Side-chain swaps in a minibinder for a DUF2147 protein

The target was a DUF2147 domain-containing protein from the Sphingomonadaceae, and the sequence used may be just one domain of it.

Target sequence: MGQAGTNGPGGRRWRVIATAGMALLAGNGAAAAQGNEAVYGVWSNAKGTLHVQTAACGEKLCGSVVWATDKAKTDSLKGGVTHLVGTQLLQEYRRTGTNSWAGRVFVPDMGRTFSSRIQRLPSGELKISGCLVGGLICKSQTWHRVP

Starting minibinder, 94 residues: MSKKEEFEKYIKTYKELKELKEELKKAADEDVDDEKIEKYAIRFYEIINKLFGDDDDDDEVDFNYTGENAVPLLIEATEEFEGIAEKYIKRLLQ

Predicted complex (target, then binder):
């Protein structure tokens, strides 16, 4: 009793697609991490004052400063950050769509975290936003991959 | 920027936040339409942007008013940023 292909969709019951599926090797726990891999790398903020390396933090996406200008380091002191390189800026983003993530961003100059979203643009750039006043005001930047 | 110029900037920003906060507190007792809320939010953002010392930023800013009462949220934000400005001033005095 194969599926009679004549009504494949219609039937009473079901249709059979005779494909030898072998899905046992797919690590399903890594599926969320695979989606995040599209945005792994080193990224420069719009002004070129910080480079942030993105990587997995469990099943989430995180990012830490790997390079900064002297001005950025000096400015971060205003928020109480004495060791800007190594600071985790992008914190525990969850994937919310094919090219979107939500999480928190730490702003060194202020010494505070804000709700944030990351969007991977068609250009391959990242649009990173932080929001104030319960989401009333959102500021975003476009970050570029460092070659 | 000299230490004196930074100090004067932070003091000015602190005063502007206090002025905005007082206006917002008066507005909280009134019926404020969406256009006034948007103007307050823009003014708030322009004031806090001075704290970063990064005026030529090409960041994109969106105002996402949802019709909820944003005046109390703006008051809370001005108080929070008064605190940040005060921290900046104190750092320069050390």

The site on the target combined a hydrophobic patch (Met110, Phe114, Leu132, Val133, Leu136 and Ile137), a strand running through Cys138 and Ser140, and a helix carrying Leu77 and Lys78. Basic residues such as Lys47, Arg112, Lys127 and Lys139 were scattered around them. The binder met this surface with its second and third helices, an acidic loop and a short strand that paired with the target's strand.

Every structure and outcome here was a model's prediction, and none was measured in a lab. Each mutant was made from the running best and compared with it.

We began with K87Q, in the binder's third helix, where Lys87 only grazed the target's Lys78. Predicted affinity increased, and this became the running best. Gln87 hydrogen-bonded to the backbone of Lys78 and to the target's Arg112. A neutral amide can both donate and accept hydrogen bonds, which probably suited these basic surroundings better than another positive charge.

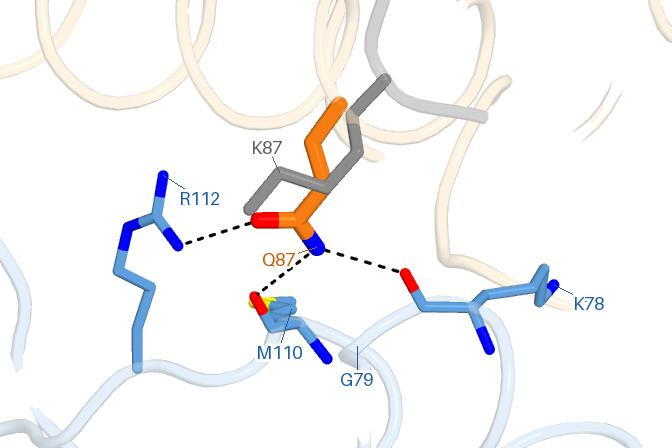
K87Q near the target's Lys78, Met110 and Arg112, with the old side chain gray, the new one orange and target residues blue. Only one of the repeated predictions is pictured each time, with dashes for its possible hydrogen bonds; some don't hold up in repeat predictions, and the text doesn't count them.

D55E changed the acidic loop, where Asp55 had no lasting contact with the target. The model saw essentially no difference, and aspartate stayed. Glu55 found no steady partner either, so the extra length apparently had nothing to reach.

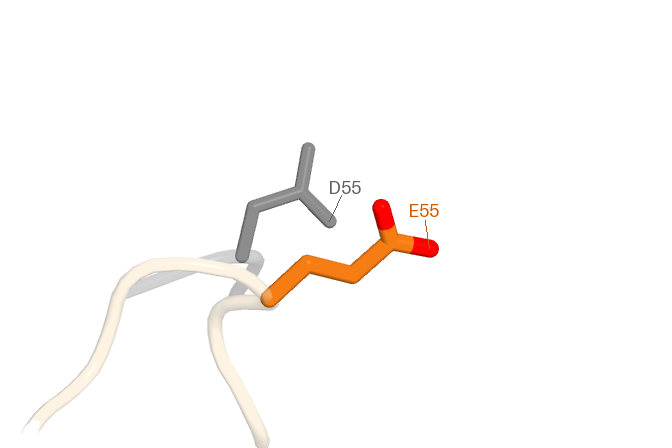
D55E, with no target residue close enough to draw.

Next came R91D, near the end of the third helix. Arg91 lay against the target's Leu77 and Lys78. This swap was expected to hurt. Asp91 only brushed Lys78, and the binder's Gln87 lost its bond to that residue's backbone. A negative charge beside a lysine sounds attractive, but the short side chain likely gave up too much packing.

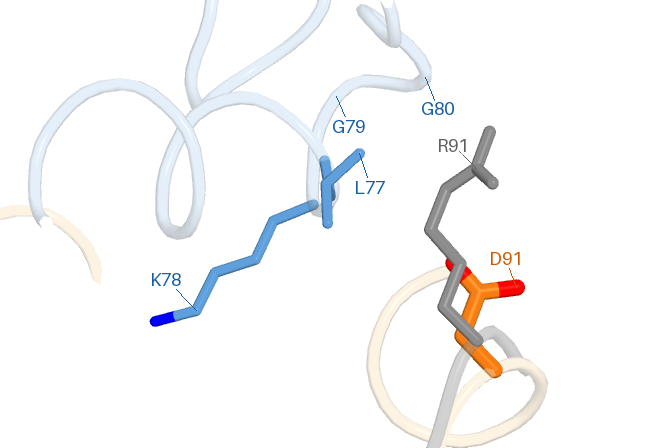
R91D beside the target's Leu77, Lys78, Gly79 and Gly80.

L73A took us to the other end of that helix, where Leu73 rested on the target's Val133. By the model, the mutant was less likely to bind. Ala73 still touched Val133 and now met Leu136 too, so lost contacts did not explain it. Perhaps a methyl group simply buried less hydrophobic surface.

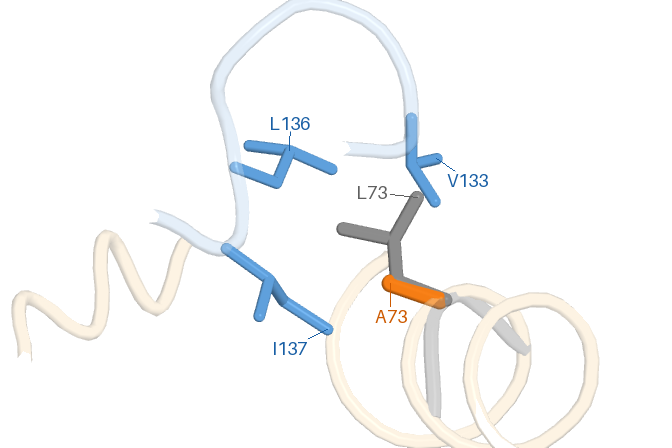
L73A near the target's Val133, Leu136 and Ile137, with the old binder laid onto the new pose.

Q87D replaced the glutamine that bonded to the target's Arg112 and Lys78 backbone. Predicted affinity decreased. Asp87 made only glancing contact with Arg112, and the binder's Tyr88 lost its hold on the target's Asp109. Aspartate is shorter and has no side-chain hydrogen to donate, so this position seemed to need the amide's reach and bonding pattern more than a complementary charge.

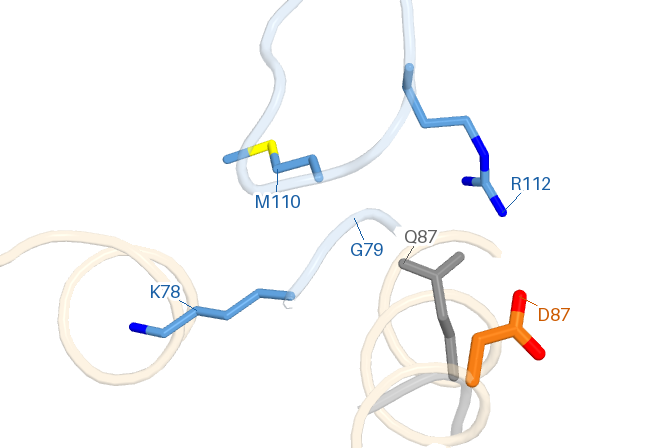
Q87D among the target's Lys78, Gly79, Met110 and Arg112.

Next door was Y88I. Tyr88 packed against the target's Lys78 and Asp109 and hydrogen-bonded to the backbone of Asp109. The model judged binding less likely. Ile88 kept only the Lys78 contact, while the binder's Glu80 lost its salt bridge to Arg112 and Gln87 its bond to Lys78. Isoleucine presumably could not span the gap as a ring tipped with a hydroxyl did.

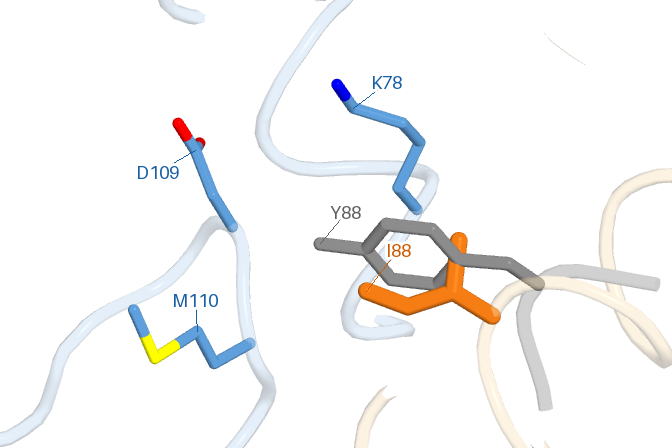
Y88I near the target's Lys78, Asp109 and Met110.

V61I added a carbon in the binder's strand, where Val61 lightly touched the target's Ile137, Cys138 and Lys139. The swap was expected to hurt binding. Ile61 packed against Lys139, while the binder's Asp54 lost its salt bridge to Lys47. The contacts gave no clear cause, though extra bulk may have sat poorly beside the paired strands.

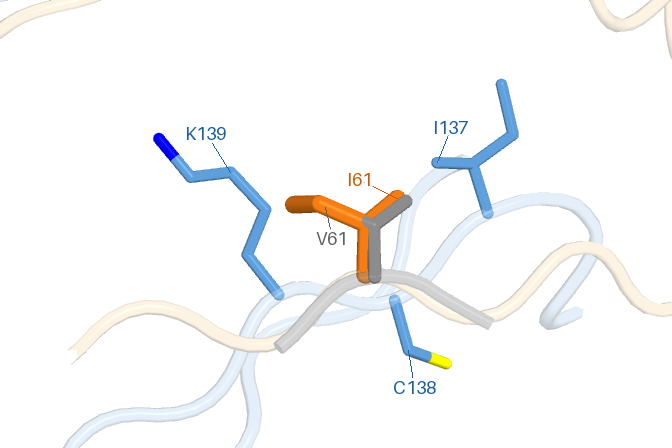
V61I beside the target's Ile137, Cys138 and Lys139, with the old binder laid onto the new pose.

With Y88D we returned to the tyrosine that bridged the target's Lys78 and Asp109. Predicted affinity fell sharply. Asp88 held no steady contact, and the binder shifted on the target. The swap removed both the ring and its hydrogen bond, and may also have brought a negative charge uncomfortably near Asp109.

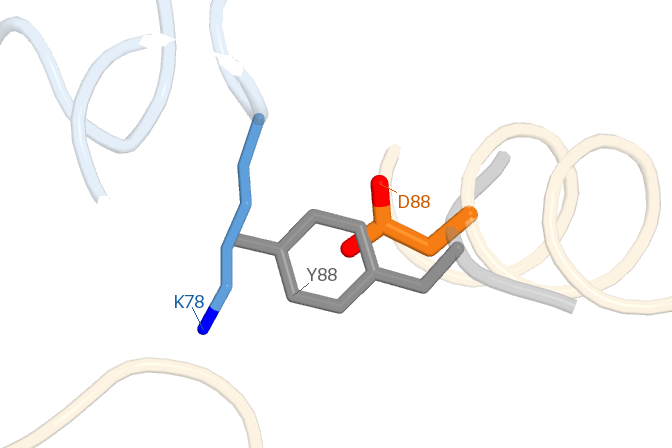
Y88D and the target's Lys78, with the old binder laid onto the new pose.

F81A lay midway along the third helix, where Phe81 nestled against the target's Met110, Phe114 and Leu132. This mutant was far less likely to bind, by the model. Ala81 made no persistent contact with the target. Removing the ring probably left a hollow over the hydrophobic patch, marking Phe81 as an anchor.

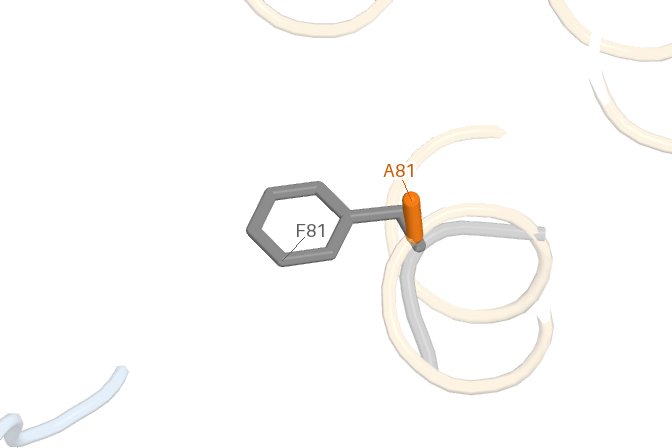
F81A, with the old binder laid onto the new pose and no target residue close enough to draw.

Y88M put a long, flexible side chain in place of the tyrosine that touched the target's Lys78 and Asp109. It was expected to hurt. Met88 reached Lys78 alone, and the binder's Gln87 and Arg91 lost their contacts with that lysine. Like isoleucine and aspartate, methionine failed to bond to the Asp109 backbone, suggesting that tyrosine's shape and hydroxyl worked together.

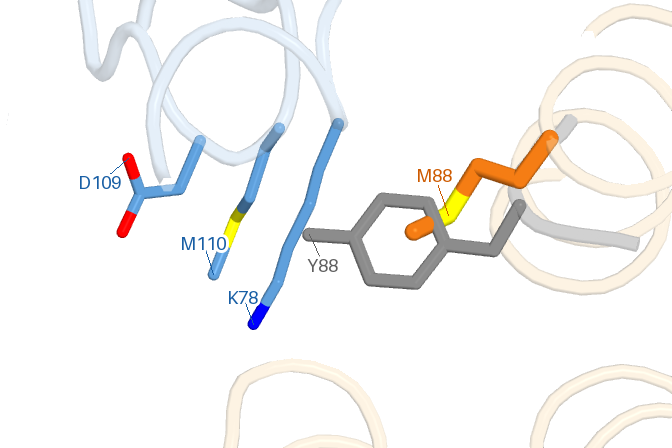
Y88M near the target's Lys78, Asp109 and Met110.

In the binder's second helix, F44L altered a phenylalanine that leaned on the target's Ile137. Predicted affinity went down. Leu44 only skimmed Ile137 and Leu132. It was still hydrophobic, but seemingly too small to fill the same space.

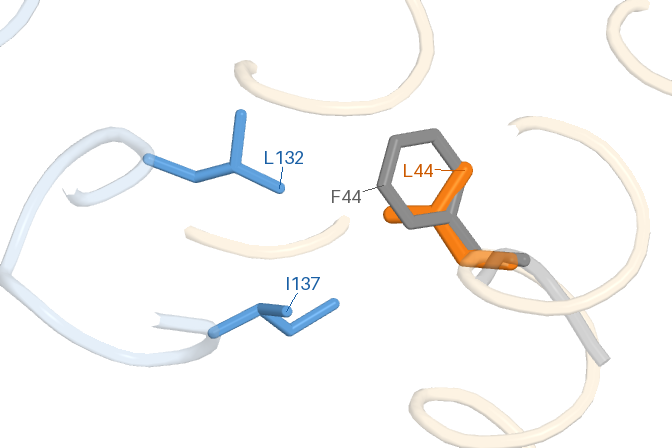
F44L beside the target's Leu132 and Ile137.

Y65F removed the hydroxyl from Tyr65, a loop residue just past the binder's strand that sat against the target's Leu136. The mutant came out less likely to bind in the model. Phe65 packed on Leu136 just as tyrosine had, so the contacts left this result unexplained.

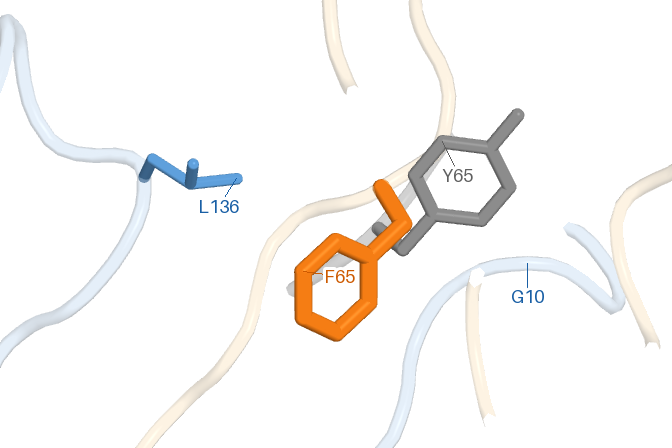
Y65F with the target's Leu136 and Gly10, the old binder laid onto the new pose.

Then came I84P, in the third helix, where Ile84 pressed against the target's Met110 and Arg112. The swap was expected to hurt badly. Pro84 only grazed those residues and Lys78. The binder's Phe81 also lost contact with Leu132, and Glu60 lost its salt bridge to Lys127. Proline lacks the backbone hydrogen a helix relies on, so it probably distorted the helix as well as thinning the packing.

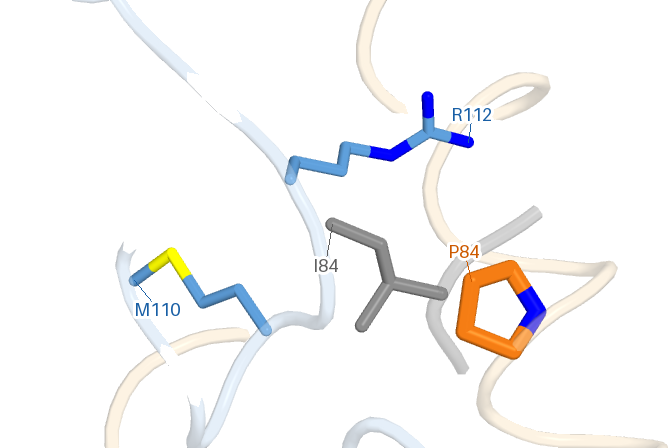
I84P next to the target's Met110 and Arg112.

D54N neutralized an aspartate in the acidic loop that formed a salt bridge with the target's Lys47. Predicted affinity was about the same, and the running best stood. Asn54 retained only a faint contact with Lys47. The bridge was evidently worth little, as is common for charge pairs exposed to water.

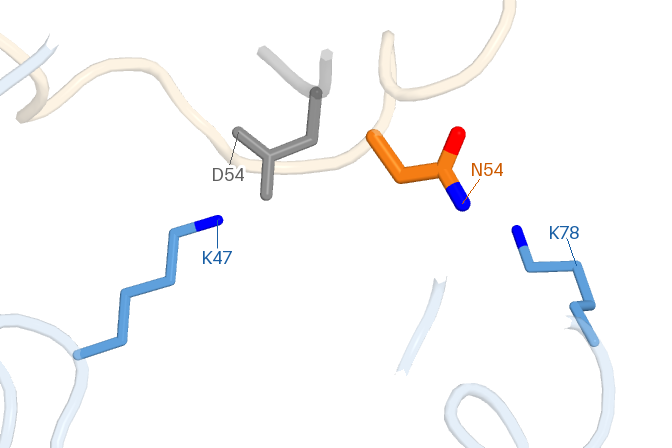
D54N near the target's Lys47 and Lys78.

F63L changed the binder's strand, where Phe63 covered the target's Ile137. By the model, binding became less likely. Leu63 still packed against Ile137, but the binder's Phe81 lost touch with Phe114. The larger ring may have helped hold the surrounding hydrophobic cluster in place.

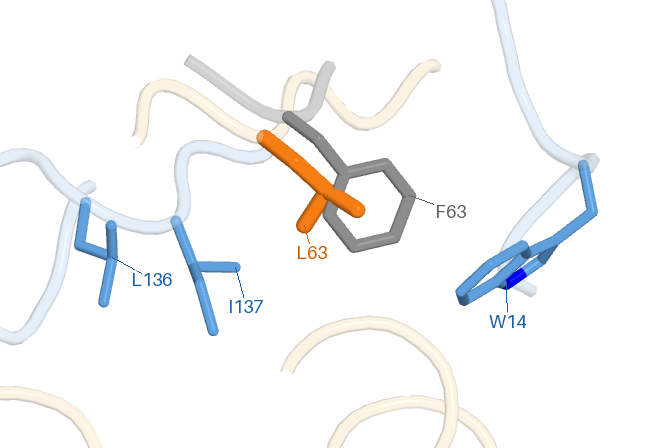
F63L near the target's Leu136, Ile137 and Trp14, with the old binder laid onto the new pose.

D58E lengthened another loop aspartate, one that just brushed the target's Ala46 and Ser140. The prediction hardly moved, and the swap was not kept. Glu58 did settle against Ala46, but this peripheral contact appeared to add little.

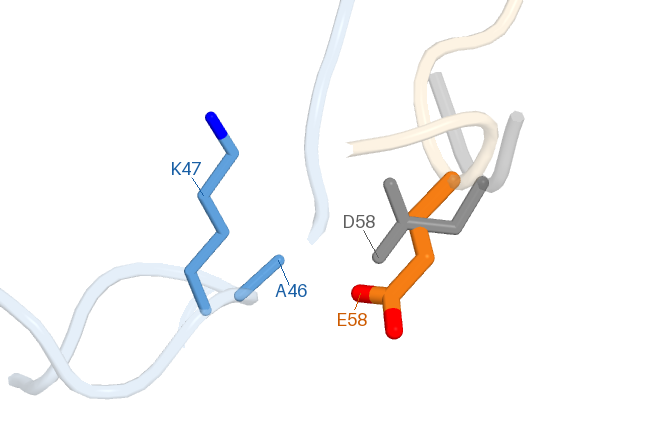
D58E beside the target's Ala46 and Lys47.

R91F revisited the arginine lying along the target's Leu77 and Lys78. This swap was expected to help, and it joined K87Q in the running best. Phe91 packed against the same residues, and elsewhere the binder's Phe52 gained contact with Lys139. A ring can cover leucine and the hydrocarbon stem of lysine without bringing a positive charge close. Together with the aspartate result, this suggested that the position called for nonpolar bulk.

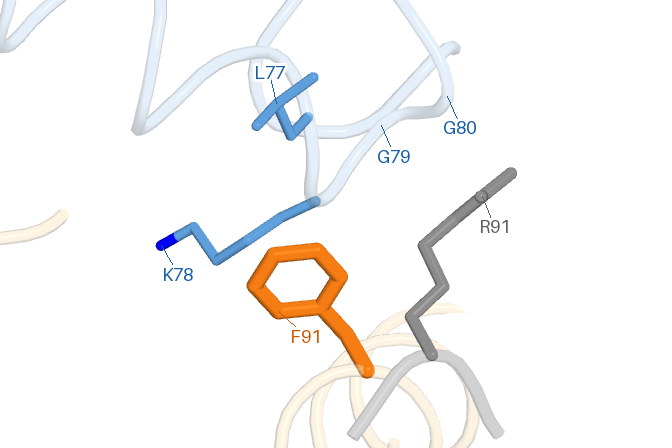
R91F beside the target's Leu77, Lys78, Gly79 and Gly80.

V61I was then tried on this new background, with Val61 still in light contact with the target's Ile137, Cys138 and Lys139. Predicted affinity decreased again. Ile61 touched the same residues just as lightly, and the binder's Phe52 lost its contact with Lys139. The cause remained unclear, but the larger side chain was disfavored on both backgrounds.

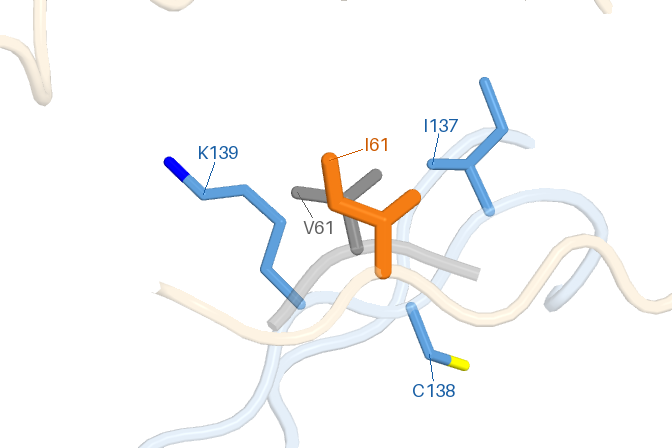
V61I beside the target's Ile137, Cys138 and Lys139.

The best design overall was K87Q + R91F. By the model, it was far more likely to bind than the starting design, and its interface was predicted with confidence.

Final sequence: MSKKEEFEKYIKTYKELKELKEELKKAADEDVDDEKIEKYAIRFYEIINKLFGDDDDDDEVDFNYTGENAVPLLIEATEEFEGIAEQYIKFLLQ

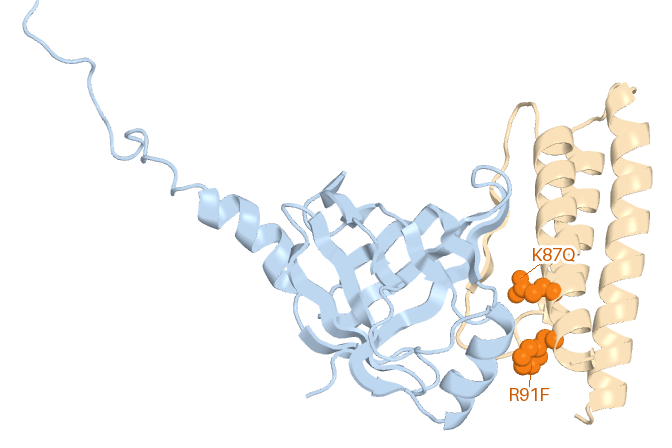
The whole final complex, with the target pale blue, the binder pale orange and the side chains that differ from the start as orange spheres.

So what did this target want from a binder? The predictions favored large hydrophobic side chains over its nonpolar patch: the binder's Phe81 on Met110, Phe114 and Leu132, Ile84 on Met110 and Arg112, Phe44 and Phe63 on Ile137, and Leu73 on Val133. Around the target's Lys78, they favored a neutral amide at binder position 87, a tyrosine at 88 bonding to the Asp109 backbone, and a phenylalanine at 91 covering Leu77 and Lys78.

The final model also kept the binder's Glu60, Asp62 and Asn64 paired through their backbones with the target's Ser140, Cys138 and Leu136. Salt bridges ran from the binder's Asp59, Glu60 and Glu80 to Lys139, Lys127 and Arg112, though no swap tested those positions directly. Near the binder's strand, valine was preferred at 61 and tyrosine at 65, for uncertain reasons, while conservative swaps at loop positions 54, 55 and 58 made little difference.

The predictions argued against shrinking the hydrophobic anchors, putting proline in the third helix, or placing aspartate at 87, 88 or 91 merely because the target nearby was basic. On this surface, they favored good packing and well-placed hydrogen bonds over added negative charge.